The target is the sulfur carrier protein ThiS from a Bacteroidales bacterium: MKIKVNNREKIMPENISITELVKLLNYSDTVGIALALEQEVVPKSDWDKTFLKDGANITIIQATCGG

The starting binder is an antibody Fv, with its heavy (H:) and light (L:) chains each numbered sequentially: VH: QVQLVQSGAEVKKPGSSVKVSCKASGGSINDFLVSWVRQAPGQGLEWMGWIIPIISRTNYAQKFQGRVIITADESSNTAYMELNSLKSEDTAVYYCAKLDLGPSPDDDGVLTLYLDIWGQGTMVTVSS VL: DIVLTQTPLSLPVSLGDQASISCRSSQSLVDSDGDTFLHWYLQKPGQSPKLLIYKVSNRASGVPDRFSGSGSGTDFTLKISRVEAEDLGVYFCSQVTTSLRITFGAGTKLELK

The predicted pose of the binder on its target:
């Protein structure tokens, strides 16, 4: 299926969860990630149970950990 | 660079099963999709299925659905393809091959979706 | 699944000839963003397949410029401007769908007359 991540198109397996998406995008070790699906923030506690459909629009914000 | 090394040739009887291994080196198996493709003697290439090891997702070609099981083991950096209920027409060379789902090495964030690294192949002969 | 039909299945040539191989798909391979995931592989005798051309017309690293790919929609062509001995083998077209399903053409054997 095709989705958008930060306005860039990506091809992903069908019906993946947000947790699976984050793993595929190599964010799995980053604590400072916030994620919005269709302009609504999805809490990390809901990532395992939120499944993506074709055409989903995802915005990922990664906070830079300053020294 | 990633390399894929497959297990050795096998001779099997009809009705049995075969499990072919595909060990990655030079990179983690969790970084890519592992596809399995076979080639009967003198014939073309036939896609069997794939696994995305980091999320344990699989997809199988319709022809092999119900007979093929593709798995991966992160600790050994190895993918496996098991084909059950073997028939003589399953005699083929079986390849594993890498497909990147992440950022393209050739384009800035653009997906290419080609099979870029192939194992050496494993001959499986099914005879009575 | 998408069927890819290659023609010819056997292409006898002399060294230095131009060669042309066709791949036709059962449906358009252009996705909603204009991407076409049609690729060409070369399998030399006794070897695994190797990527030759990706996304219709892009040469893989180390592939000489005598190889070119073209086409759109359902009709695709691989051309070799001057065949060399190292080019002999079987050429496969392949496609990947947006659902990550893969199919191959039957192959075209490039061989000496």
């Amino acid at each position: 299926m095709k989705i958008k991540v930060n306005n860039r198109e990506k091809i992903m397996p069908e019906n993946i969860s947000i947790t699976e998406l984050v793993k595929l995008l190599n964010y799995s070790d980053t604590v400072g990630i916030a994620l919005a699906l269709e302009q609504e923030v999805v809490p990390k506690s809901d990532w395992d149970k939120t499944f993506l459909k074709d055409g989903a629009n995802i915005t990922i914000i990664q906070a830079t950990c300053g020294g | 660079q990633v390399q894929l090394v497959q297990s050795g040739a096998e001779v099997k009887k009809p009705g049995s099963s075969v499990k072919v291994s595909c060990k990655a080196s030079g990179g983690s198996i969790n970084d890519f999709l592992v596809s399995w493709v076979r080639q009967a003697p003198g014939q073309g290439l036939e896609w069997m299925g794939w696994i995305i090891p980091i999320i344990s997702r699989t997809n199988y070609a319709q022809k092999f659905q119900g007979r093929v099981i593709i798995t991966a083991d992160e600790s050994s950096n190895t993918a496996y393809m098991e084909l059950n209920s073997l028939k003589s027409e399953d005699t083929a060379v079986y390849y594993c091959a890498k497909l990147d789902l992440g950022p393209s090495p050739d384009d800035d964030g653009v997906l290419t979706l080609y099979l870029d690294i192939w194992g050496q192949g494993t001959m499986v002969t099914v005879s009575s | 699944d998408i069927v890819l039909t290659q023609t010819p299945l056997s292409l006898p040539v002399s060294l230095g000839d131009q060669a042309s191989i066709s791949c036709r798909s059962s449906q358009s391979l252009v996705d909603s963003d204009g991407d076409t995931f049609l690729h060409w592989y070369l399998q030399k005798p006794g070897q695994s397949p190797k990527l030759l051309i990706y996304k219709v017309s892009n040469r893989a690293s180390g592939v000489p410029d005598r190889f070119s790919g073209s086409g759109s929609g359902t009709d695709f062509t691989l051309k070799i401007s001057r065949v060399e001995a190292e080019d002999l083998g079987v050429y496969f077209c392949s496609q990947v769908t947006t659902s990550l399903r893969i199919t191959f053409g039957a192959g075209t054997k490039l061989e000496l007359k």

Nothing here is measured; every structure and every effect on binding comes from a prediction model.

Problem: Is predicted binding to the target diminished in the H:Asp108Gln variant?

Solution: No, it is about the same. In CDR-H3, H:Asp108 forms a salt bridge with the target's Arg8 (target residues carry no prefix). Neutral glutamine finds no lasting partner, while H:Trp50 gains contact with Pro13. The bridge looks dispensable, but the starting sequence remains the working design.

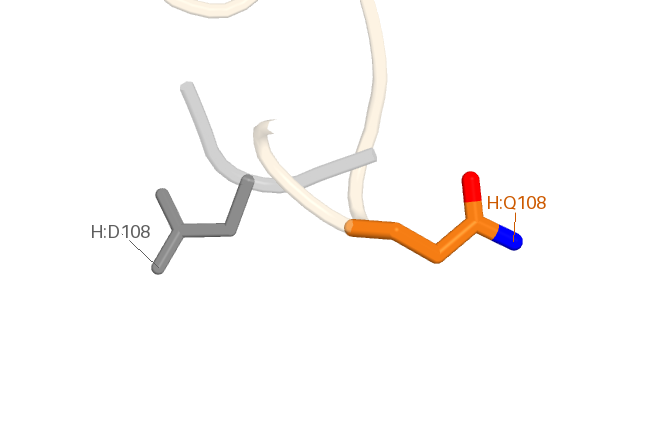
H:Asp108Gln, with the old side chain gray and the new one orange; target residues, blue in close-ups, are too distant to appear here. Each close-up shows one of several predicted models, with close polar atoms joined by dashes; some don't hold up in repeat predictions, and the text doesn't count them.

Problem: What consequence do H:Ile54Thr, H:Leu101Phe and H:Leu113Met together have for binding?

Solution: Essentially none is predicted. Threonine in CDR-H2 rests against Lys23 as isoleucine does. In CDR-H3, methionine keeps leucine's contact with Ile11, and the larger phenylalanine only grazes Ile11, Leu24 and now Met12. The packing is much as before, and the changes are set aside.

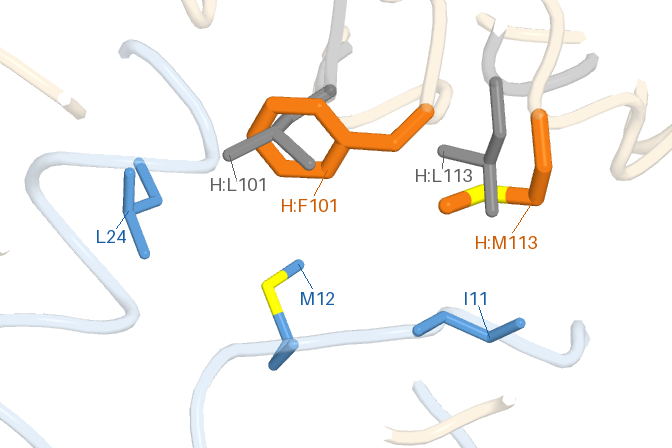
H:Leu101Phe and H:Leu113Met beside the target's Ile11, Met12 and Leu24.

Problem: If H:Ile54Arg, L:Asp33Ile and L:Thr98Ser were the only differences from the working design, would binding remain the same?

Solution: No, it is predicted to decrease. Arginine keeps the Lys23 contact and adds a hydrogen bond to Asn26, but isoleucine in CDR-L1 cannot continue aspartate's salt bridge to Lys2. Serine in CDR-L3 retains the backbone hydrogen bond with Met1 yet stops packing against Lys2. The losses may outweigh the gain, though this step cannot single out a cause. All three are dropped.

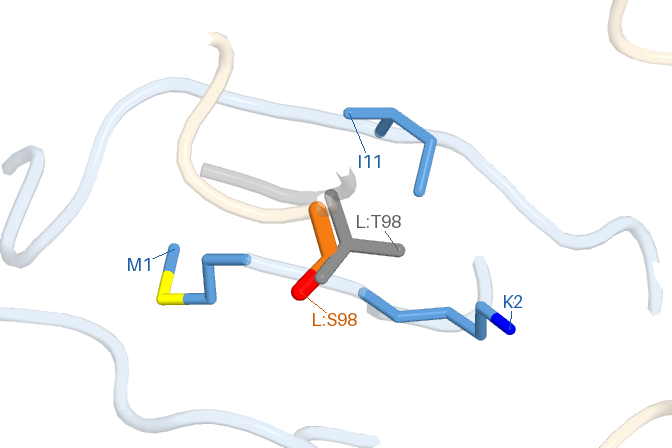
L:Thr98Ser with the target's Met1, Lys2 and Ile11.

Problem: In your opinion, does H:Leu111Ile push affinity up or down?

Solution: Up, in the prediction. This CDR-H3 leucine lies against Lys10 and Ile11, and isoleucine reaches Glu9 as well. Branching closer to the backbone may give it a better fit along this target strand at the same size. The change joins the working design.

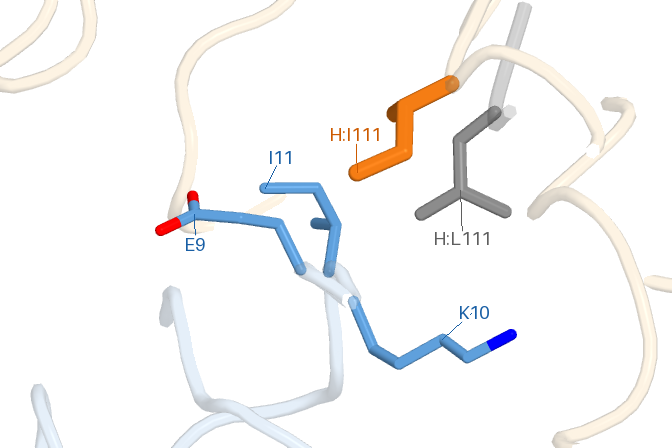
H:Leu111Ile against the target's Glu9, Lys10 and Ile11.

Problem: If we make H:Asp108Gln on this background, do we lose affinity?

Solution: No, predicted affinity is kept. The salt bridge to Arg8 fades to a glancing contact, and H:Ser104 loses a backbone hydrogen bond to Lys10. Neither seems to contribute much, and the working design keeps aspartate.

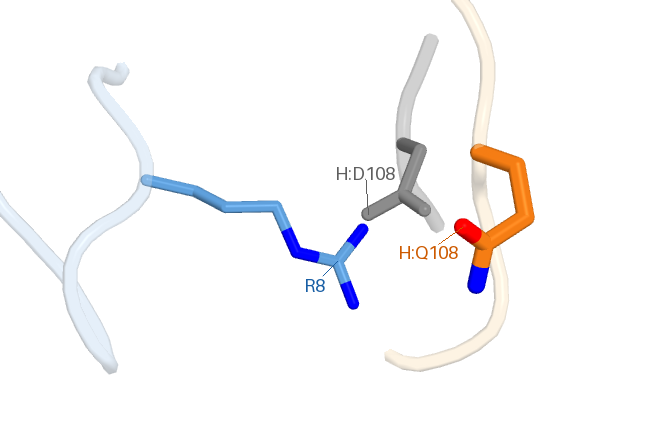
H:Asp108Gln near the target's Arg8.

Problem: Is binding diminished in the L:Asp33Glu variant?

Solution: No, it is modelled as about equal. The longer acid still touches Lys2 and Glu9 and still sits near Glu9's negative charge, but its salt bridge to Lys2 is gone. That bridge may be worth little with a like charge so close. The change is not kept.

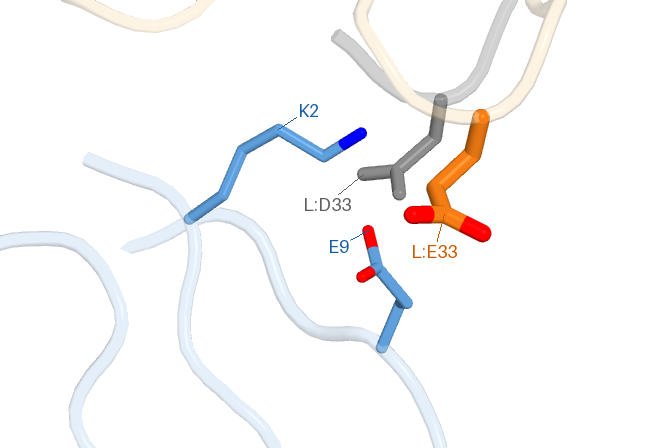
L:Asp33Glu with the target's Lys2 and Glu9.

Problem: What consequence does H:Ile55Val have for binding?

Solution: Predicted binding becomes weaker. Both side chains reach from CDR-H2 to the target helix at Glu20, Lys23 and Leu24. Elsewhere, H:Pro105 trades contact with Tyr27 for a backbone hydrogen bond to Lys10. The contacts offer no clear explanation, though valine, one carbon smaller, may fill the space less well. Isoleucine stays.

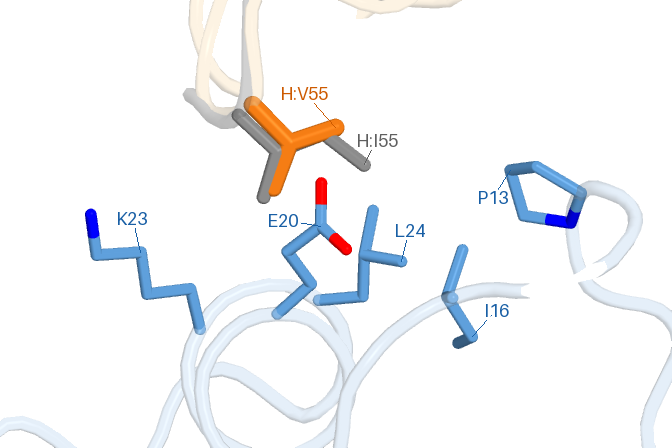
H:Ile55Val among the target's Pro13, Ile16, Glu20, Lys23 and Leu24.

Problem: If H:Pro103His were the only difference from the working design, would binding remain the same?

Solution: No, it is expected to increase. Proline in CDR-H3 offers a backbone hydrogen bond to Lys10. Histidine instead bonds to the backbone of Ile11 and settles against Met12 and Leu25. A ring that can both hydrogen-bond and cover hydrophobic surface plausibly suits this spot, and it is carried forward.

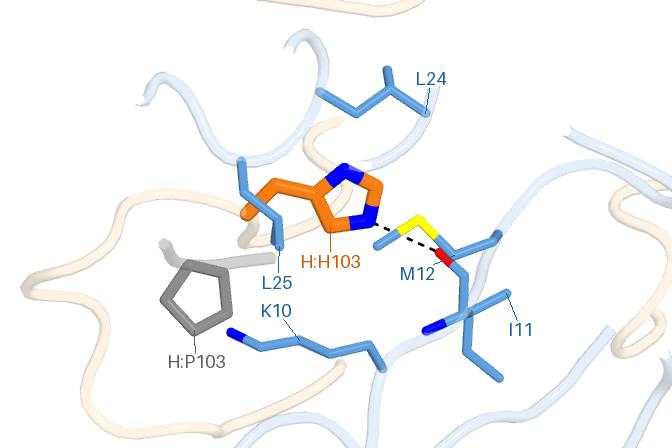
H:Pro103His with the target's Lys10, Ile11, Met12, Leu24 and Leu25.

Problem: With that histidine in place, would you say H:Asp108Gln pushes affinity up or down?

Solution: Neither direction, the prediction suggests. Aspartate now only brushes Arg8, whereas glutamine forms a hydrogen bond with it. Such a bond may do little more than replace one to water. The working design is unchanged.

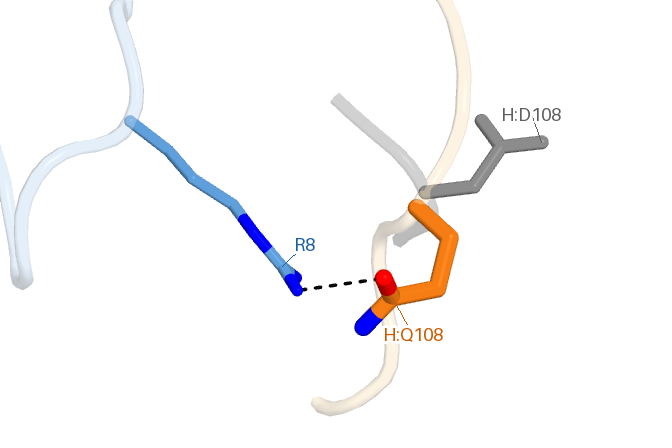
H:Asp108Gln and the target's Arg8.

Problem: If we make H:Gly102Met, H:Asp108Gln and H:Ile111Gly together, do we lose affinity?

Solution: No, we gain predicted affinity. Methionine replaces glycine's backbone hydrogen bond to Lys10 with packing against Met12. H:Gln108 and H:Gly111 hold no stable contact, but H:Val110 takes over Glu9 and Ile11 from the departed isoleucine. Meanwhile, H:His103 loses its Ile11 bond and Met12 contact, and L:Asp33 stops packing against Lys2.

CDR-H3 appears to resettle, perhaps helped by the flexibility of its new glycine. Glutamine alone makes little difference, and the other two changes are not tested separately, so the credit belongs to the set. All three enter the working design.

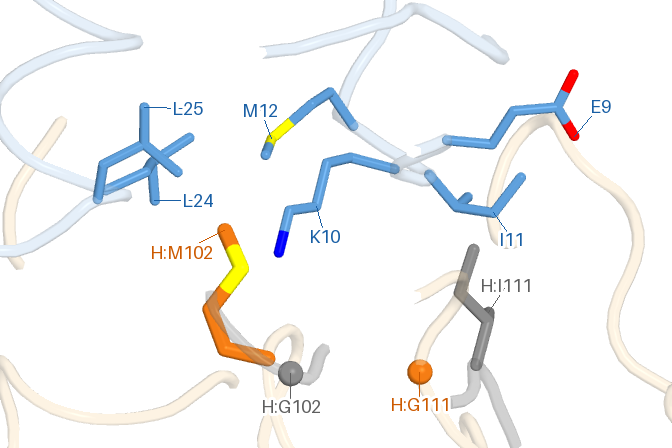
H:Gly102Met and H:Ile111Gly with the target's Glu9 through Met12, Leu24 and Leu25.

Problem: Is binding diminished in the H:Ile52Arg variant?

Solution: Yes, predicted binding is greatly diminished. Isoleucine in CDR-H2 sits against Pro13. Arginine reaches to Leu24 instead, and H:Ile54 loses its hold on Lys23. A long, charged side chain probably disrupts a snug nonpolar fit, and isoleucine is retained.

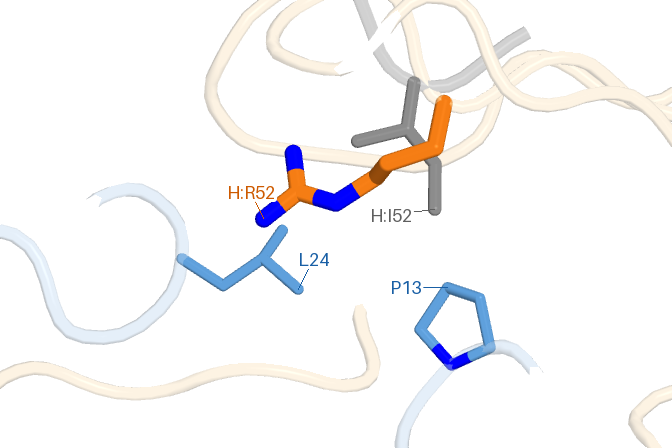
H:Ile52Arg with the target's Pro13 and Leu24.

Problem: What does H:Arg57Leu do to binding?

Solution: Computed binding becomes far weaker. This CDR-H2 arginine hydrogen-bonds to the backbone of Glu14 and Asn15, lies against Ile16 and forms a salt bridge with Glu20. Leucine, with no charge or side-chain donors, manages only contact with Pro13. H:Met102 also leaves Met12, and new contacts from H:Pro105 to Tyr27 and H:Asp107 to Lys10 apparently cannot compensate. Arginine stays.

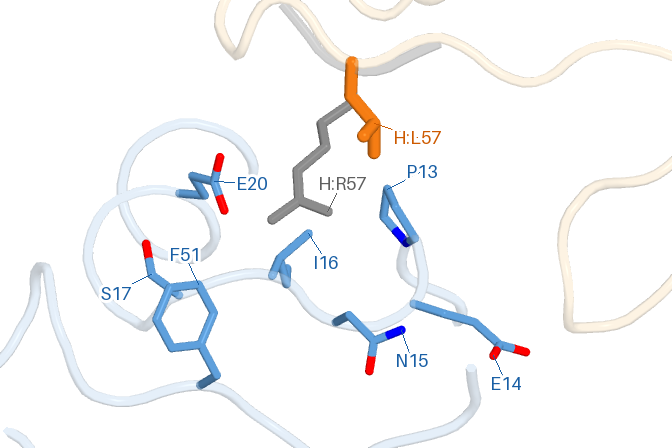
H:Arg57Leu beside the target's Pro13 through Ser17, Glu20 and Phe51.

Problem: If L:Asp33Gly were the only difference, would binding remain the same?

Solution: Yes, roughly, according to the model. Glycine only skims Lys2 and Glu9, giving up the salt bridge to the first but also escaping the like charge of the second. The two effects may cancel. The working design keeps aspartate.

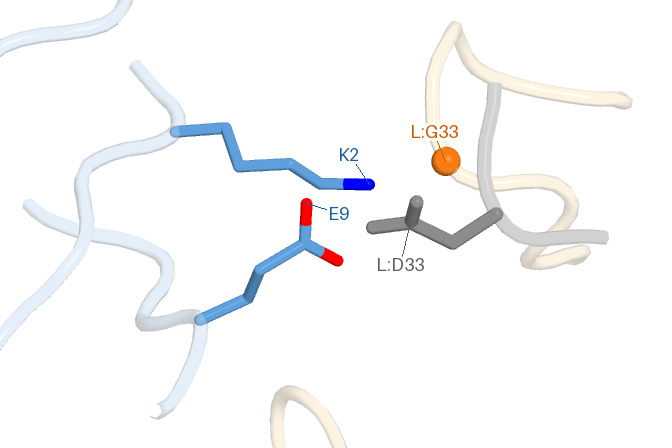
L:Asp33Gly near the target's Lys2 and Glu9.

Problem: Which way do you think L:Asp31Glu pushes affinity?

Solution: Neither way, as far as the prediction shows. This CDR-L1 position exchanges its salt bridge with Lys2 for a backbone hydrogen bond to the same residue. The exact pairing seems unimportant, and the change is left out.

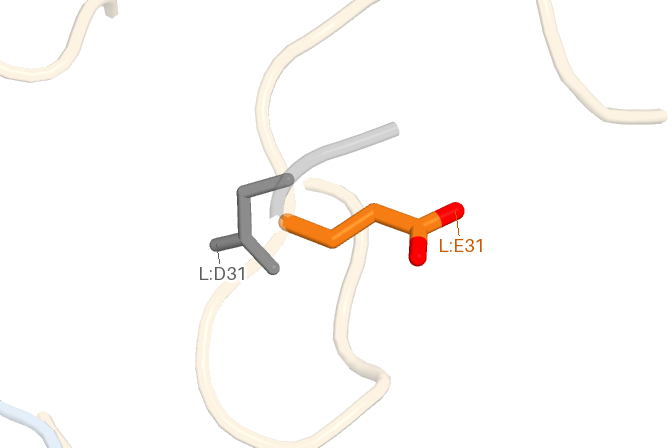
L:Asp31Glu, with no target residue near enough to draw.

Problem: If we make H:Ile54Asp, H:Gly109His and L:Thr98Tyr, do we lose affinity?

Solution: Yes, predicted affinity falls sharply. Aspartate gives up isoleucine's packing against Lys23 and merely brushes the helix, while histidine loses glycine's faint touch on Glu9. Tyrosine keeps the Met1 backbone bond and Ile11 contact and adds Lys2. CDR-H3 even gains contact with Tyr27 and backbone hydrogen bonds to Arg8 and Lys10. The lost helix packing is a plausible cause, but this step does not isolate it. None of the changes is kept.

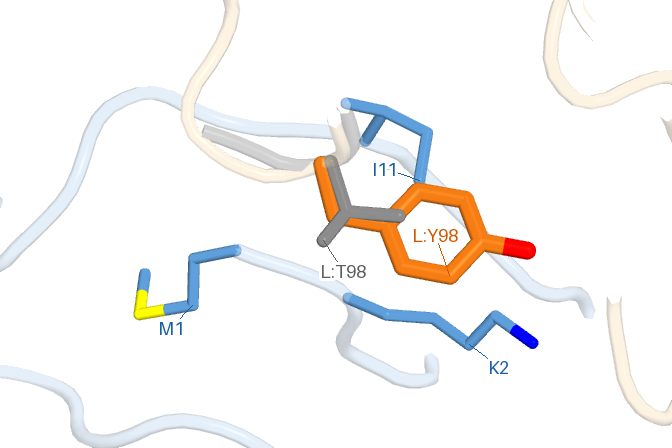
L:Thr98Tyr with the target's Met1, Lys2 and Ile11.

Problem: Is binding diminished in the H:Met102Leu variant?

Solution: No, it is predicted to hold about level. Leucine leans on Leu25 where methionine leans on Met12, suggesting that either hydrophobic contact will serve. Methionine remains.

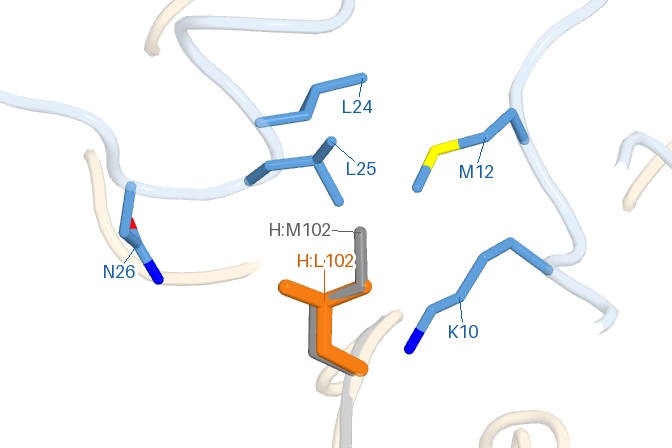
H:Met102Leu among the target's Lys10, Met12, Leu24, Leu25 and Asn26.

Problem: What consequence do H:Arg57Gly, L:Phe37Leu and L:Ser99Asn have for binding?

Solution: Modelled binding becomes much weaker. Glycine loses all of arginine's contacts. The light-chain changes look milder, since leucine grazes Ile11 as phenylalanine does and asparagine preserves serine's hydrogen bond to Glu14. Elsewhere, H:Ile55 leaves Lys23, L:Thr98 leaves Ile11 and L:Asp33 loses its salt bridge, while Glu9 gains a bond from L:Ser32 and a like-charged neighbour in L:Asp31. Given the H:Arg57Leu step, the missing arginine is the likeliest cause, though the others may contribute. The set is dropped.

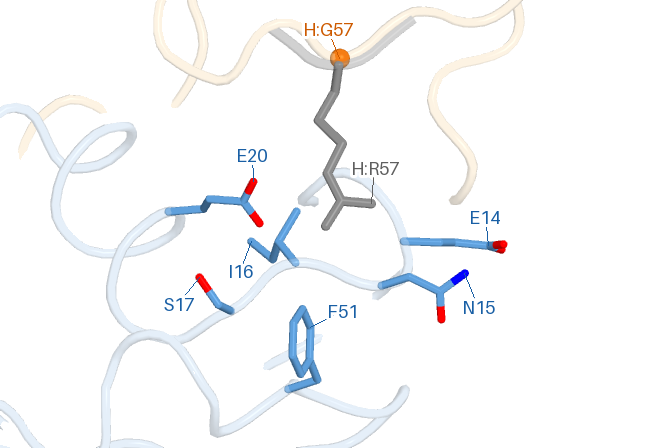
H:Arg57Gly beside the target's Glu14 through Ser17, Glu20 and Phe51.

The best design carries H:Gly102Met, H:Pro103His, H:Asp108Gln and H:Leu111Gly (by way of isoleucine), and is predicted to bind far better than the start, with a confidently modelled interface: VH: QVQLVQSGAEVKKPGSSVKVSCKASGGSINDFLVSWVRQAPGQGLEWMGWIIPIISRTNYAQKFQGRVIITADESSNTAYMELNSLKSEDTAVYYCAKLDLMHSPDDQGVGTLYLDIWGQGTMVTVSS VL: DIVLTQTPLSLPVSLGDQASISCRSSQSLVDSDGDTFLHWYLQKPGQSPKLLIYKVSNRASGVPDRFSGSGSGTDFTLKISRVEAEDLGVYFCSQVTTSLRITFGAGTKLELK

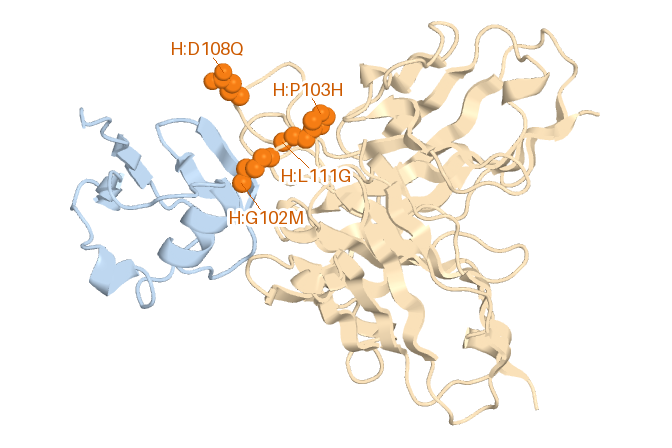
The whole final complex, with the target pale blue, the binder pale orange and side chains that differ from the start as orange spheres.

So what does ThiS want from a binder? The predictions favor a CDR-H2 with arginine at H:57, linking the Glu14 and Asn15 backbone to Glu20, and isoleucines at H:52 and H:55 against Pro13 and the helix. H:54 appears to suit a side chain that keeps packing against Lys23. In CDR-H3, they favor hydrophobic cover around Ile11, Met12 and Leu25, supplied by methionine or leucine at H:102 along with H:Val110 and H:Leu113. Histidine is preferred to proline at H:103, while glycine at H:111 is supported only in combination.

The light chain meets Met1 through the backbone of L:Thr98, Glu14 through L:Ser99, and Ile11 and Pro13 through L:Leu100. Its individual salt bridges to Lys2 look negotiable, as does the heavy chain's to Arg8. The predictions argue most clearly against removing H:Arg57, putting a long, charged residue at H:52 or trimming H:Ile55.